# Antibody Fv variants against replication restart DNA helicase PriA

Target, PriA from Betaproteobacteria (possibly a single domain): MEKRCPVDQSELQSQGKDWLCPTCATRYRVQGRCLDCGAEMERLQACGASNWFCPRCNELKSRARVETQLVPVRE

Starting Fv (each chain numbered sequentially; H: is heavy, L: is light, and unprefixed residues are the target's): VH: EVQLVESGGGLVQPGGSLRLSCAASGFTFDDDLYNWVRQAPGKGLEWVSYIVDKVHLFYYADSVKGRFTISRDNAKNSLYLQMNSLRAEDTAVYYCARYVYDPEDDRLRNHWGQGTLVTVSS VL: DIQLTQSPSSLSASVGDRVTITCQASQDIGDDVNWYQQKPGKAPKLLIYDGPNLLTGVPSRFSGSGSGTDFTFTISSLQPEDIATYYCQQLFDLKHPTFGGGTKVEIK

Predicted starting complex, target first:
């Protein structure tokens, strides 16, 4: 899966759970939103079949039920 | 390296109970997803149960719900399946399986034990 | 529960042949499908996860494709070591992540 900077289309570099644009130095994080209920989701590090947990639904959600986006990391 | 070893299988009469264990080594974590998957002789794979202990999630196939209980003991790095009210159709090889996502490259890693045989027969 | 129907239930092919296995879901499951290989007498082994993603160390002759209800697993050039039964599994309904019935692959 390839991730690109939303501003300049540079290929992002992985930094733990964040992604760094080498051109503009902006750091991004993948944010997940539950398509069933709209809640912001928790990404579990060691969860197999899916690593997205919806705390409102109290269940794991498949990738098809998660909307993801790159959001800038704020200090 | 992660290794999974199942134990506790054997011959049991209908209505009996068994407790399966899956010992993990090489190891890491509380928030792994652990599965039990079974395979009746000459048949396909059937998912039985999984646990995600960190968020207290427990799910069971309808065929075993109310009779089987999945649990973890993090101090012993072990997964368990308590099987009660056993039926002939529970005869199978029982596998434990673990899934882990690597957060740095978004890659899934998957580990299976070699299985333990449960035979439910008069 | 979501039903997965694999076709064919078994097949025989020659070394070097392209082998295609299908998995049909009873409802739209996006691309939330895993594929497993199980060699005789061994535990299953994950090959392809979350749609088309090849697990590290799996040969590139294996691939998976499809979305919605129809999914395809392909071995581009069958090798002797690929004798196994192959299973799909849906991961759309994670309360009951059901398997398909399996497809046995043999060499002629």
């Amino acid at each position: 899966m390839e991730k690109r900077c939303p501003v300049d289309q540079s290929e992002l570099q992985s930094q733990g759970k964040d992604w760094l644009c080498p051109t503009c130095a902006t750091r991004y994080r993948v944010q997940g939103r539950c398509l069933d209920c709209g809640a912001e989701m928790e990404r579990l590090q060691a969860c197999g079949a899916s690593n997205w947990f919806c705390p409102r639904c109290n269940e794991l959600k498949s990738r098809a039920r998660v909307e993801t986006q790159l959001v800038p990391v704020r200090e | 390296e992660v290794q999974l070893v199942e134990s506790g299988g054997g011959l049991v009469q209908p209505g009996g109970s068994l407790r399966l264990s899956c010992a993990a080594s090489g190891f890491t974590f509380d928030d792994d997803l652990y599965n039990w998957v079974r395979q009746a002789p000459g048949k396909g794979l059937e998912w039985v149960s999984y646990i995600v202990d960190k968020v207290h999630l427990f799910y069971y196939a309808d065929s075993v719900k109310g009779r089987f209980t999945i649990s973890r003991d993090n101090a012993k790095n072990s997964l368990y399946l308590q099987m009660n009210s056993l039926r002939a159709e529970d005869t199978a090889v029982y596998y434990c399986a673990r899934y882990v996502y690597d957060p740095e490259d978004d890659r899934l890693r998957n580990h299976w034990g070699q299985g333990t045989l449960v035979t439910v027969s008069s | 529960d979501i039903q997965l129907t694999q076709s064919p239930s078994s097949l025989s092919a020659s070394v070097g042949d392209r082998v295609t296995i299908t998995c049909q879901a009873s409802q739209d499951i996006g691309d939330d499908v895993n594929w497993y290989q199980q060699k005789p007498g061994k535990a299953p082994k994950l090959l392809i996860y979350d749609g088309p993603n090849l697990l590290t160390g799996v040969p590139s002759r294996f691939s998976g494709s499809g979305s919605g209800t129809d999914f395809t697993f392909t071995i581009s050039s069958l090798q002797p070591e690929d004798i196994a039964t192959y299973y799909c599994q849906q991961l759309f309904d994670l309360k009951h992540p059901t398997f398909g019935g399996g497809t046995k692959v043999e060499i002629k």

All structures and effects here were computed, and none was measured by experiment.

## H:Y99->F

Carrying H:Y99->F, the Fv was probably no different a binder from the starting design, which remained the template. Both rings rested against G48 from CDR-H3, suggesting that the tyrosine hydroxyl added little. A hydrogen bond from the H:E104 backbone to S14 disappeared at no evident cost.

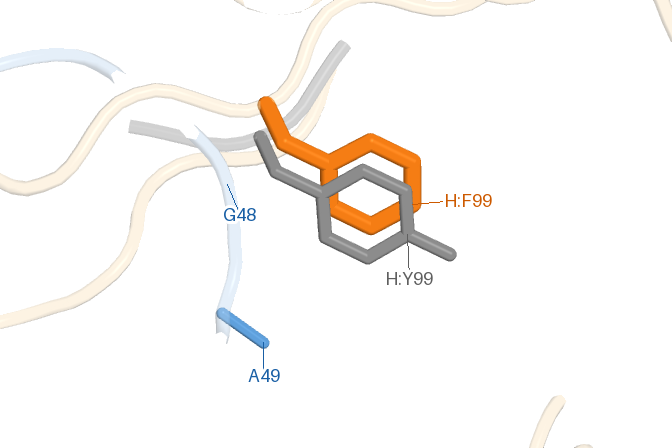
H:Y99->F near G48 and A49, with the old side chain gray, the new one orange and target residues blue. Throughout, dashed lines are the polar contacts of just the one model drawn; some don't hold up in repeat predictions, and the text doesn't count them.

## H:Y101->F and L:D32->A

This pair of swaps was expected to leave the complex essentially unchanged, and was not kept. The CDR-H3 ring at H:101 shifted from N51 to Q45. In CDR-L1, alanine gave up the aspartate's hydrogen bond to S62 and salt bridge with R63. A new salt bridge between H:K54 and E42 may have offset that loss.

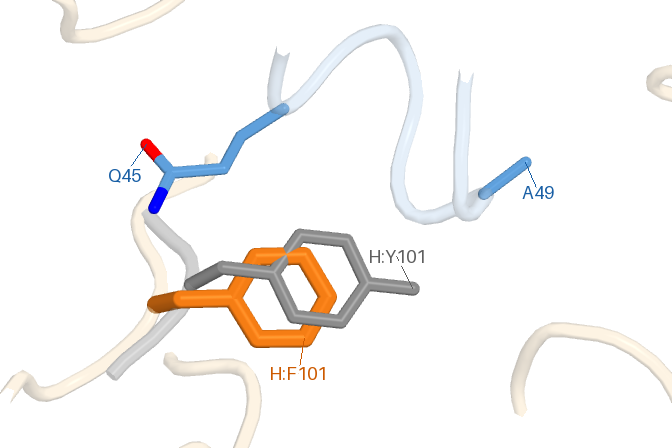
H:Y101->F with Q45 and A49, the old binder laid onto the new pose.

## H:P103->F and H:D106->Q

Predicted engagement of the target intensified with H:P103->F and H:D106->Q, and this mutant became the template. At H:103 in CDR-H3, proline had packed only against Q45, whereas phenylalanine spread across G16, K17, R43, L44 and Q45. H:D106 had merely grazed M1, but the longer, neutral glutamine lay against S14 and hydrogen-bonded to the G16 backbone.

CDR-H1 also gained contacts: H:F29 met Q45, while H:D31 touched L44 and bonded to the Q45 backbone. Broader coverage of this patch plausibly explained the gain, though the mutant could not apportion it between the swaps.

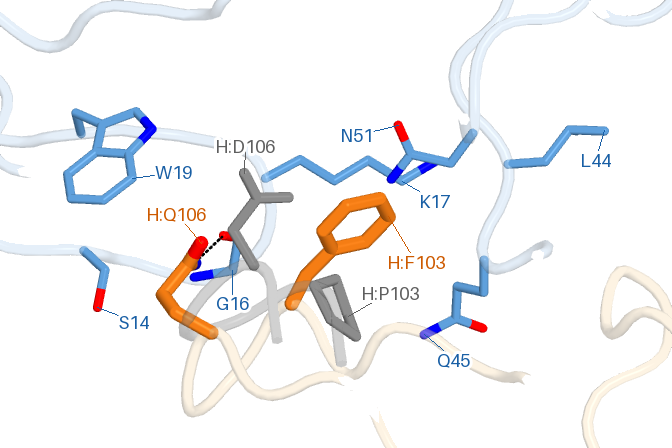
H:P103->F and H:D106->Q among S14, G16, K17, W19, L44, Q45 and N51.

## L:D50->E

With L:D50->E, the Fv was probably a stronger binder than the template, and the swap was carried forward. The CDR-L2 aspartate had contacted A49 and formed a salt bridge with R63. Glutamate instead lay along G48 and A49, hydrogen-bonding to the A49 and S50 backbone and to the S50 side chain. Its extra methylene apparently brought the carboxylate within reach of the loop's donors, which outweighed the lost ion pair.

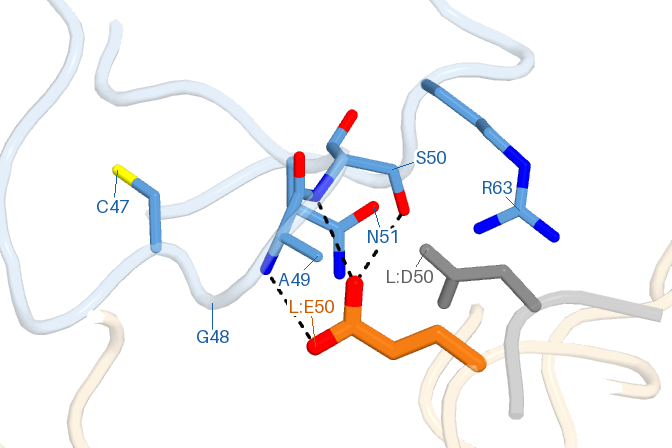
L:D50->E beside C47, G48, A49, S50, N51 and R63.

## H:F103->R

H:F103->R was expected to weaken the complex greatly, so the template stayed. Phenylalanine had packed against K17, R43, L44 and Q45, but arginine only skimmed G16, K17 and Q45. A flexible cation was probably a poor substitute for a flat ring beside the positively charged K17 and R43. H:D31 also lost its main-chain bond with A46, and H:Y101 left G48 and A49.

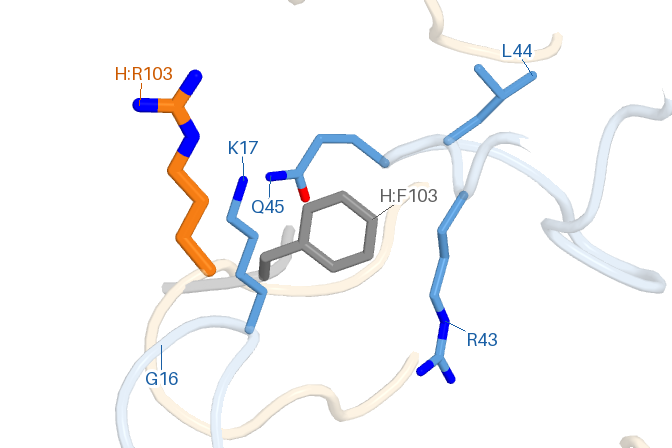
H:F103->R with G16, K17, R43, L44 and Q45.

## H:F103->A

Modelled engagement by the H:F103->A mutant waned sharply, and it was dropped. Alanine hardly reached the surface the ring had covered, and the bond between H:D31 and A46 was again lost. Since a small neutral residue also cost so much, the missing ring, more than arginine's charge, seemed the common cause.

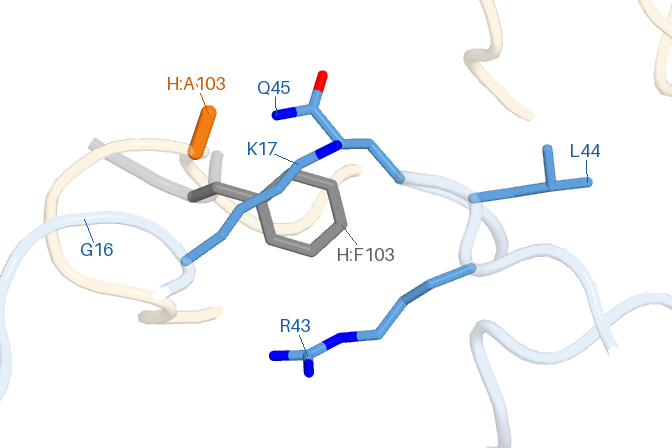
H:F103->A with G16, K17, R43, L44 and Q45.

## H:L57->V and L:F92->W

Carrying H:L57->V and L:F92->W, the Fv probably bound about as well as the template, which was retained. In CDR-H2, leucine had lain along N58, E59 and L60, while the shorter valine contacted F53 and N58. In CDR-L3, tryptophan kept the phenylalanine's contact with R65 and added S62. Either both sites tolerated a change in size or the effects cancelled.

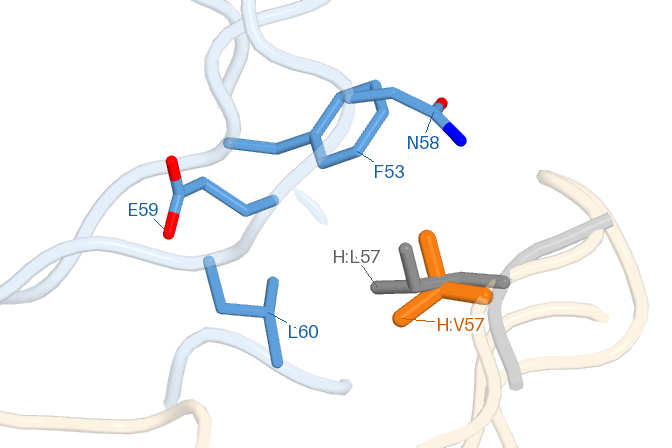
H:L57->V near F53, N58, E59 and L60.

## H:Y50->G and H:Y99->H

Together, H:Y50->G and H:Y99->H were expected to weaken the complex, and neither was adopted. Glycine removed the CDR-H2 ring that had rested on L60, although H:Y59 gained a hydrogen bond to that residue's backbone. Histidine at H:99, like the tyrosine, only brushed Q45, A46 and G48. Uncovering the hydrophobic L60 was a plausible cause, but neither swap was tested alone.

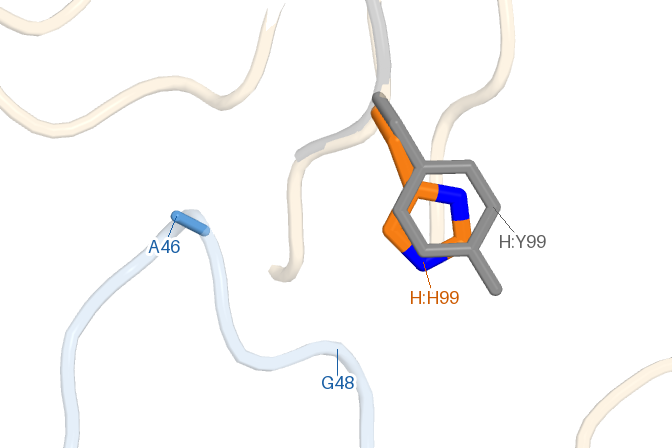
H:Y99->H near A46 and G48.

## H:V100->W and L:L91->Q

Computed engagement waned with H:V100->W and L:L91->Q, so the template stood. Tryptophan in CDR-H3 contacted Q45 just as valine had, finding no new partner. In CDR-L3, glutamine settled against A49, where leucine had only grazed N51 and S62. The H:Y101 backbone gained a bond to Q45, while H:F29 lost contact with it. These mixed changes did not clearly explain the decline.

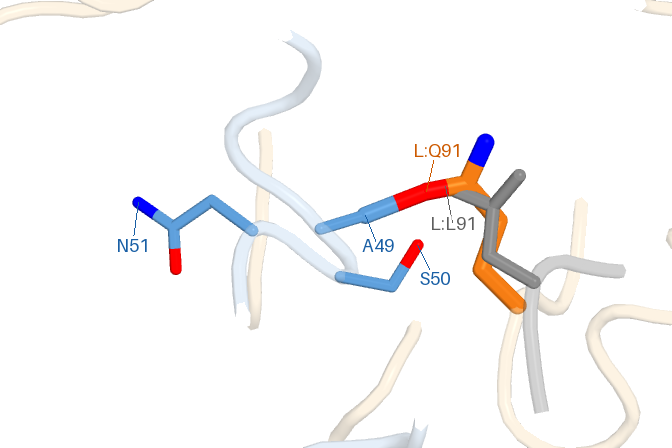
L:L91->Q beside A49, S50 and N51.

## H:D31->R

With H:D31->R, the Fv was probably a much weaker binder than the template, and the swap was discarded. The CDR-H1 aspartate had packed against L44 and Q45, bonded to the Q45 backbone and paired main chain to main chain with A46. Arginine held no lasting contact, and H:V52, H:V100 and H:Y101 lost packing too. A short hydrogen-bond acceptor apparently fitted this stretch of backbone in a way that a long, positive donor could not.

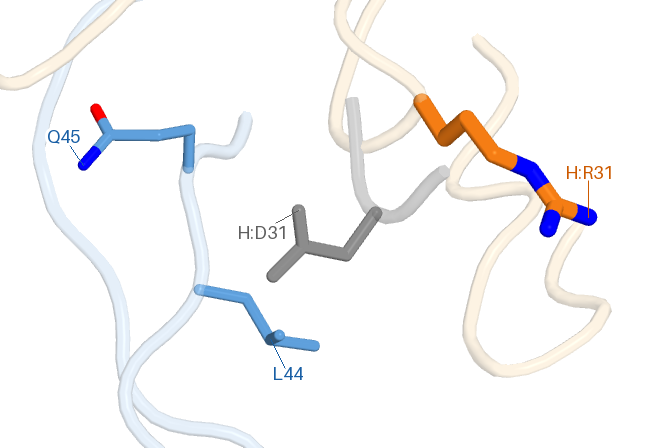
H:D31->R next to L44 and Q45.

## H:D32->T and H:F103->L

The combination of H:D32->T and H:F103->L was expected to weaken the complex substantially, and was set aside. H:D32 had been only marginally in touch with Q45 and A46, and threonine made no stable contact. Leucine kept R43 and Q45 and formed a main-chain bond with K17, but no longer reached L44. H:F29 and H:D31 also lost contacts with the L44–Q45 stretch. This fitted a need for a broad ring at H:103, although the threonine may have contributed.

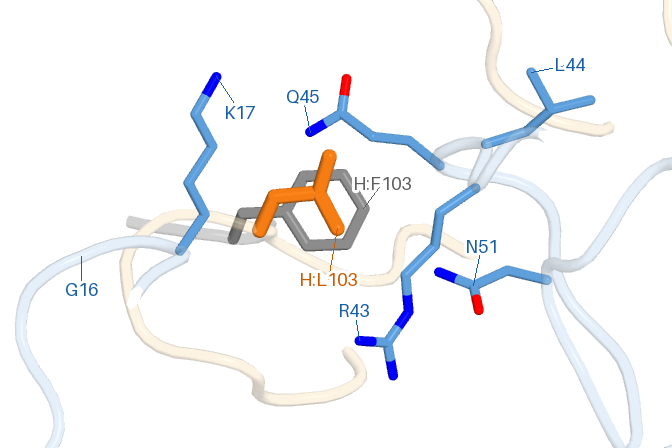
H:F103->L among G16, K17, R43, L44, Q45 and N51.

## L:E50->M

Predicted engagement by the L:E50->M mutant waned, and glutamate was kept. Methionine packed against A49 and R63, bonding to R63 through its own backbone, but the hydrogen bonds to A49 and S50 vanished. H:Y101 also slipped off G48 and A49. Methionine has similar reach and aspartate the same charge, so the site appeared to need length and a carboxylate together.

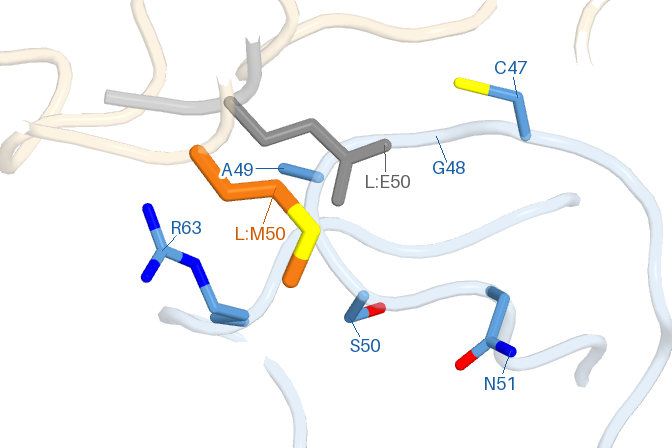
L:E50->M beside C47, G48, A49, S50, N51 and R63.

## H:D31->T and H:V100->Y

Carrying H:D31->T and H:V100->Y, the Fv was probably a weaker binder than the template, which stayed in place. Threonine retained none of the aspartate's contacts with L44, Q45 and A46, and tyrosine simply took over valine's contact with Q45. L:E50 also lost its bond to the S50 backbone. The result agreed with a preference for aspartate at H:31, though crowding by the tyrosine could not be excluded.

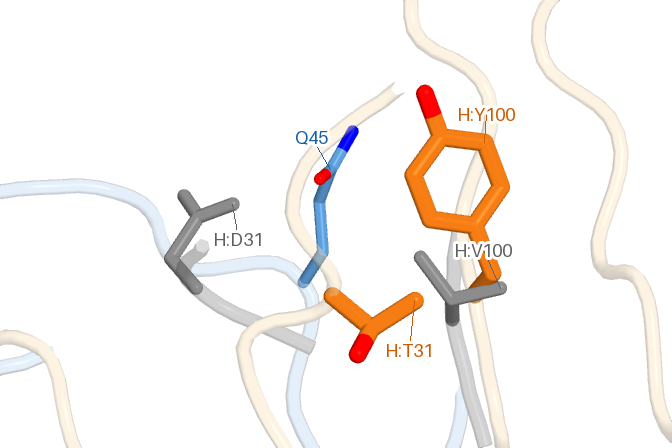
H:D31->T and H:V100->Y with Q45, the old binder laid onto the new pose.

## H:Y101->W and L:K95->Q

H:Y101->W with L:K95->Q was expected to strengthen the complex, and both swaps entered the template. Tryptophan preserved the tyrosine's packing on G48 and A49 and its main-chain bond with Q45, while its backbone bonded further to Q45. Neighbouring H:Y99 came to rest on G48. In CDR-L3, lysine had only packed against E59 in this template; glutamine kept that contact and hydrogen-bonded to the L60 backbone. Either swap, or both, could have supplied the gain.

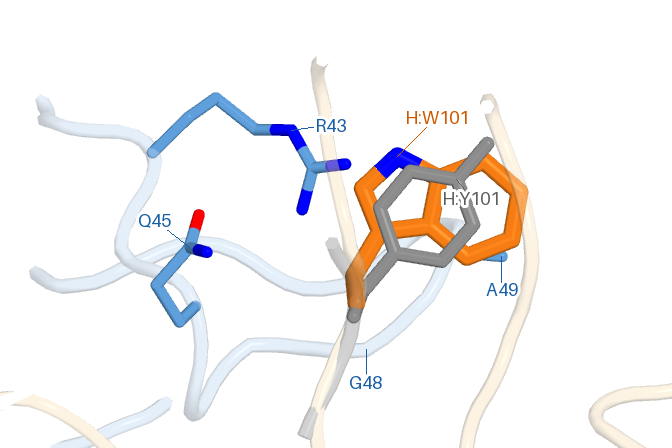
H:Y101->W with R43, Q45, G48 and A49.

## H:Y50->W and H:V52->K

Modelled engagement waned steeply with H:Y50->W and H:V52->K, and the template was retained. Of these CDR-H2 residues, tryptophan stayed on L60 as tyrosine had, whereas lysine left valine's partner A46 for L44. H:F29 lost Q45, and H:D31 lost both L44 and its bond to the Q45 backbone. The added bulk or charge may have displaced CDR-H1, but the swaps were not separated.

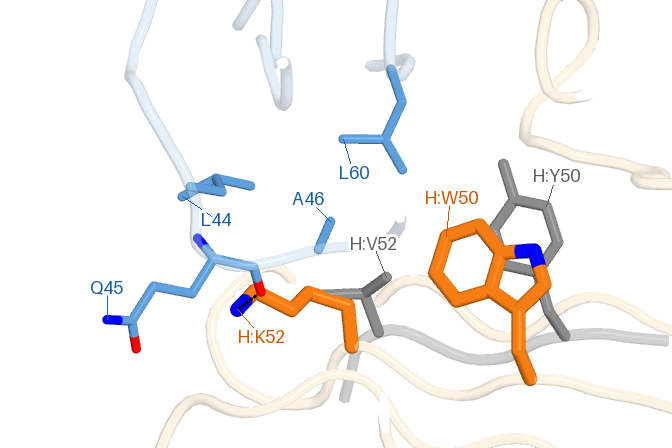
H:V52->K and H:Y50->W near L44, Q45, A46 and L60.

## The final design

The best design combined H:Y101->W, H:P103->F, H:D106->Q, L:D50->E and L:K95->Q. It was predicted to bind far better than the starting Fv, with moderate confidence in the modelled interface.

Final sequence: VH: EVQLVESGGGLVQPGGSLRLSCAASGFTFDDDLYNWVRQAPGKGLEWVSYIVDKVHLFYYADSVKGRFTISRDNAKNSLYLQMNSLRAEDTAVYYCARYVWDFEDQRLRNHWGQGTLVTVSS VL: DIQLTQSPSSLSASVGDRVTITCQASQDIGDDVNWYQQKPGKAPKLLIYEGPNLLTGVPSRFSGSGSGTDFTFTISSLQPEDIATYYCQQLFDLQHPTFGGGTKVEIK

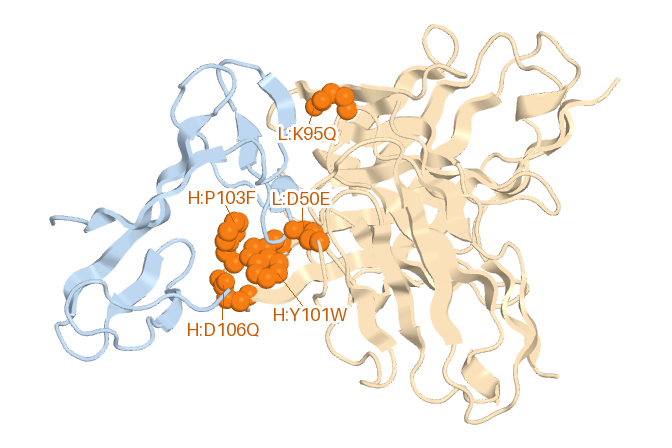
The final complex, with PriA pale blue, the Fv pale orange and side chains that differ from the start as orange spheres.

## What the predictions favored

The interface centred on the target's R43–S50 stretch, where single swaps supported three preferences. These were a flat aromatic ring at H:103 spanning K17 and R43–Q45, a short acidic residue at H:31 against the Q45–A46 backbone, and glutamate at L:50 reaching the donors of A49 and S50.

Paired swaps gave less certain support for tryptophan at H:101 over G48 and A49, and for glutamines at H:106 and L:95 bonding to the G16 and L60 backbones. They also favored keeping H:Y50 on L60 and compact valines at H:52 and H:100. Modest changes at H:57, H:99, L:32 and L:92 appeared tolerable.

The predictions argued against arginine at H:31 or H:103, shrinking the H:103 ring, and a shorter or nonpolar residue at L:50. Added bulk that reached no new surface brought no evident benefit. Overall, this target appeared to reward close packing and hydrogen bonds to its exposed backbone more than salt bridges.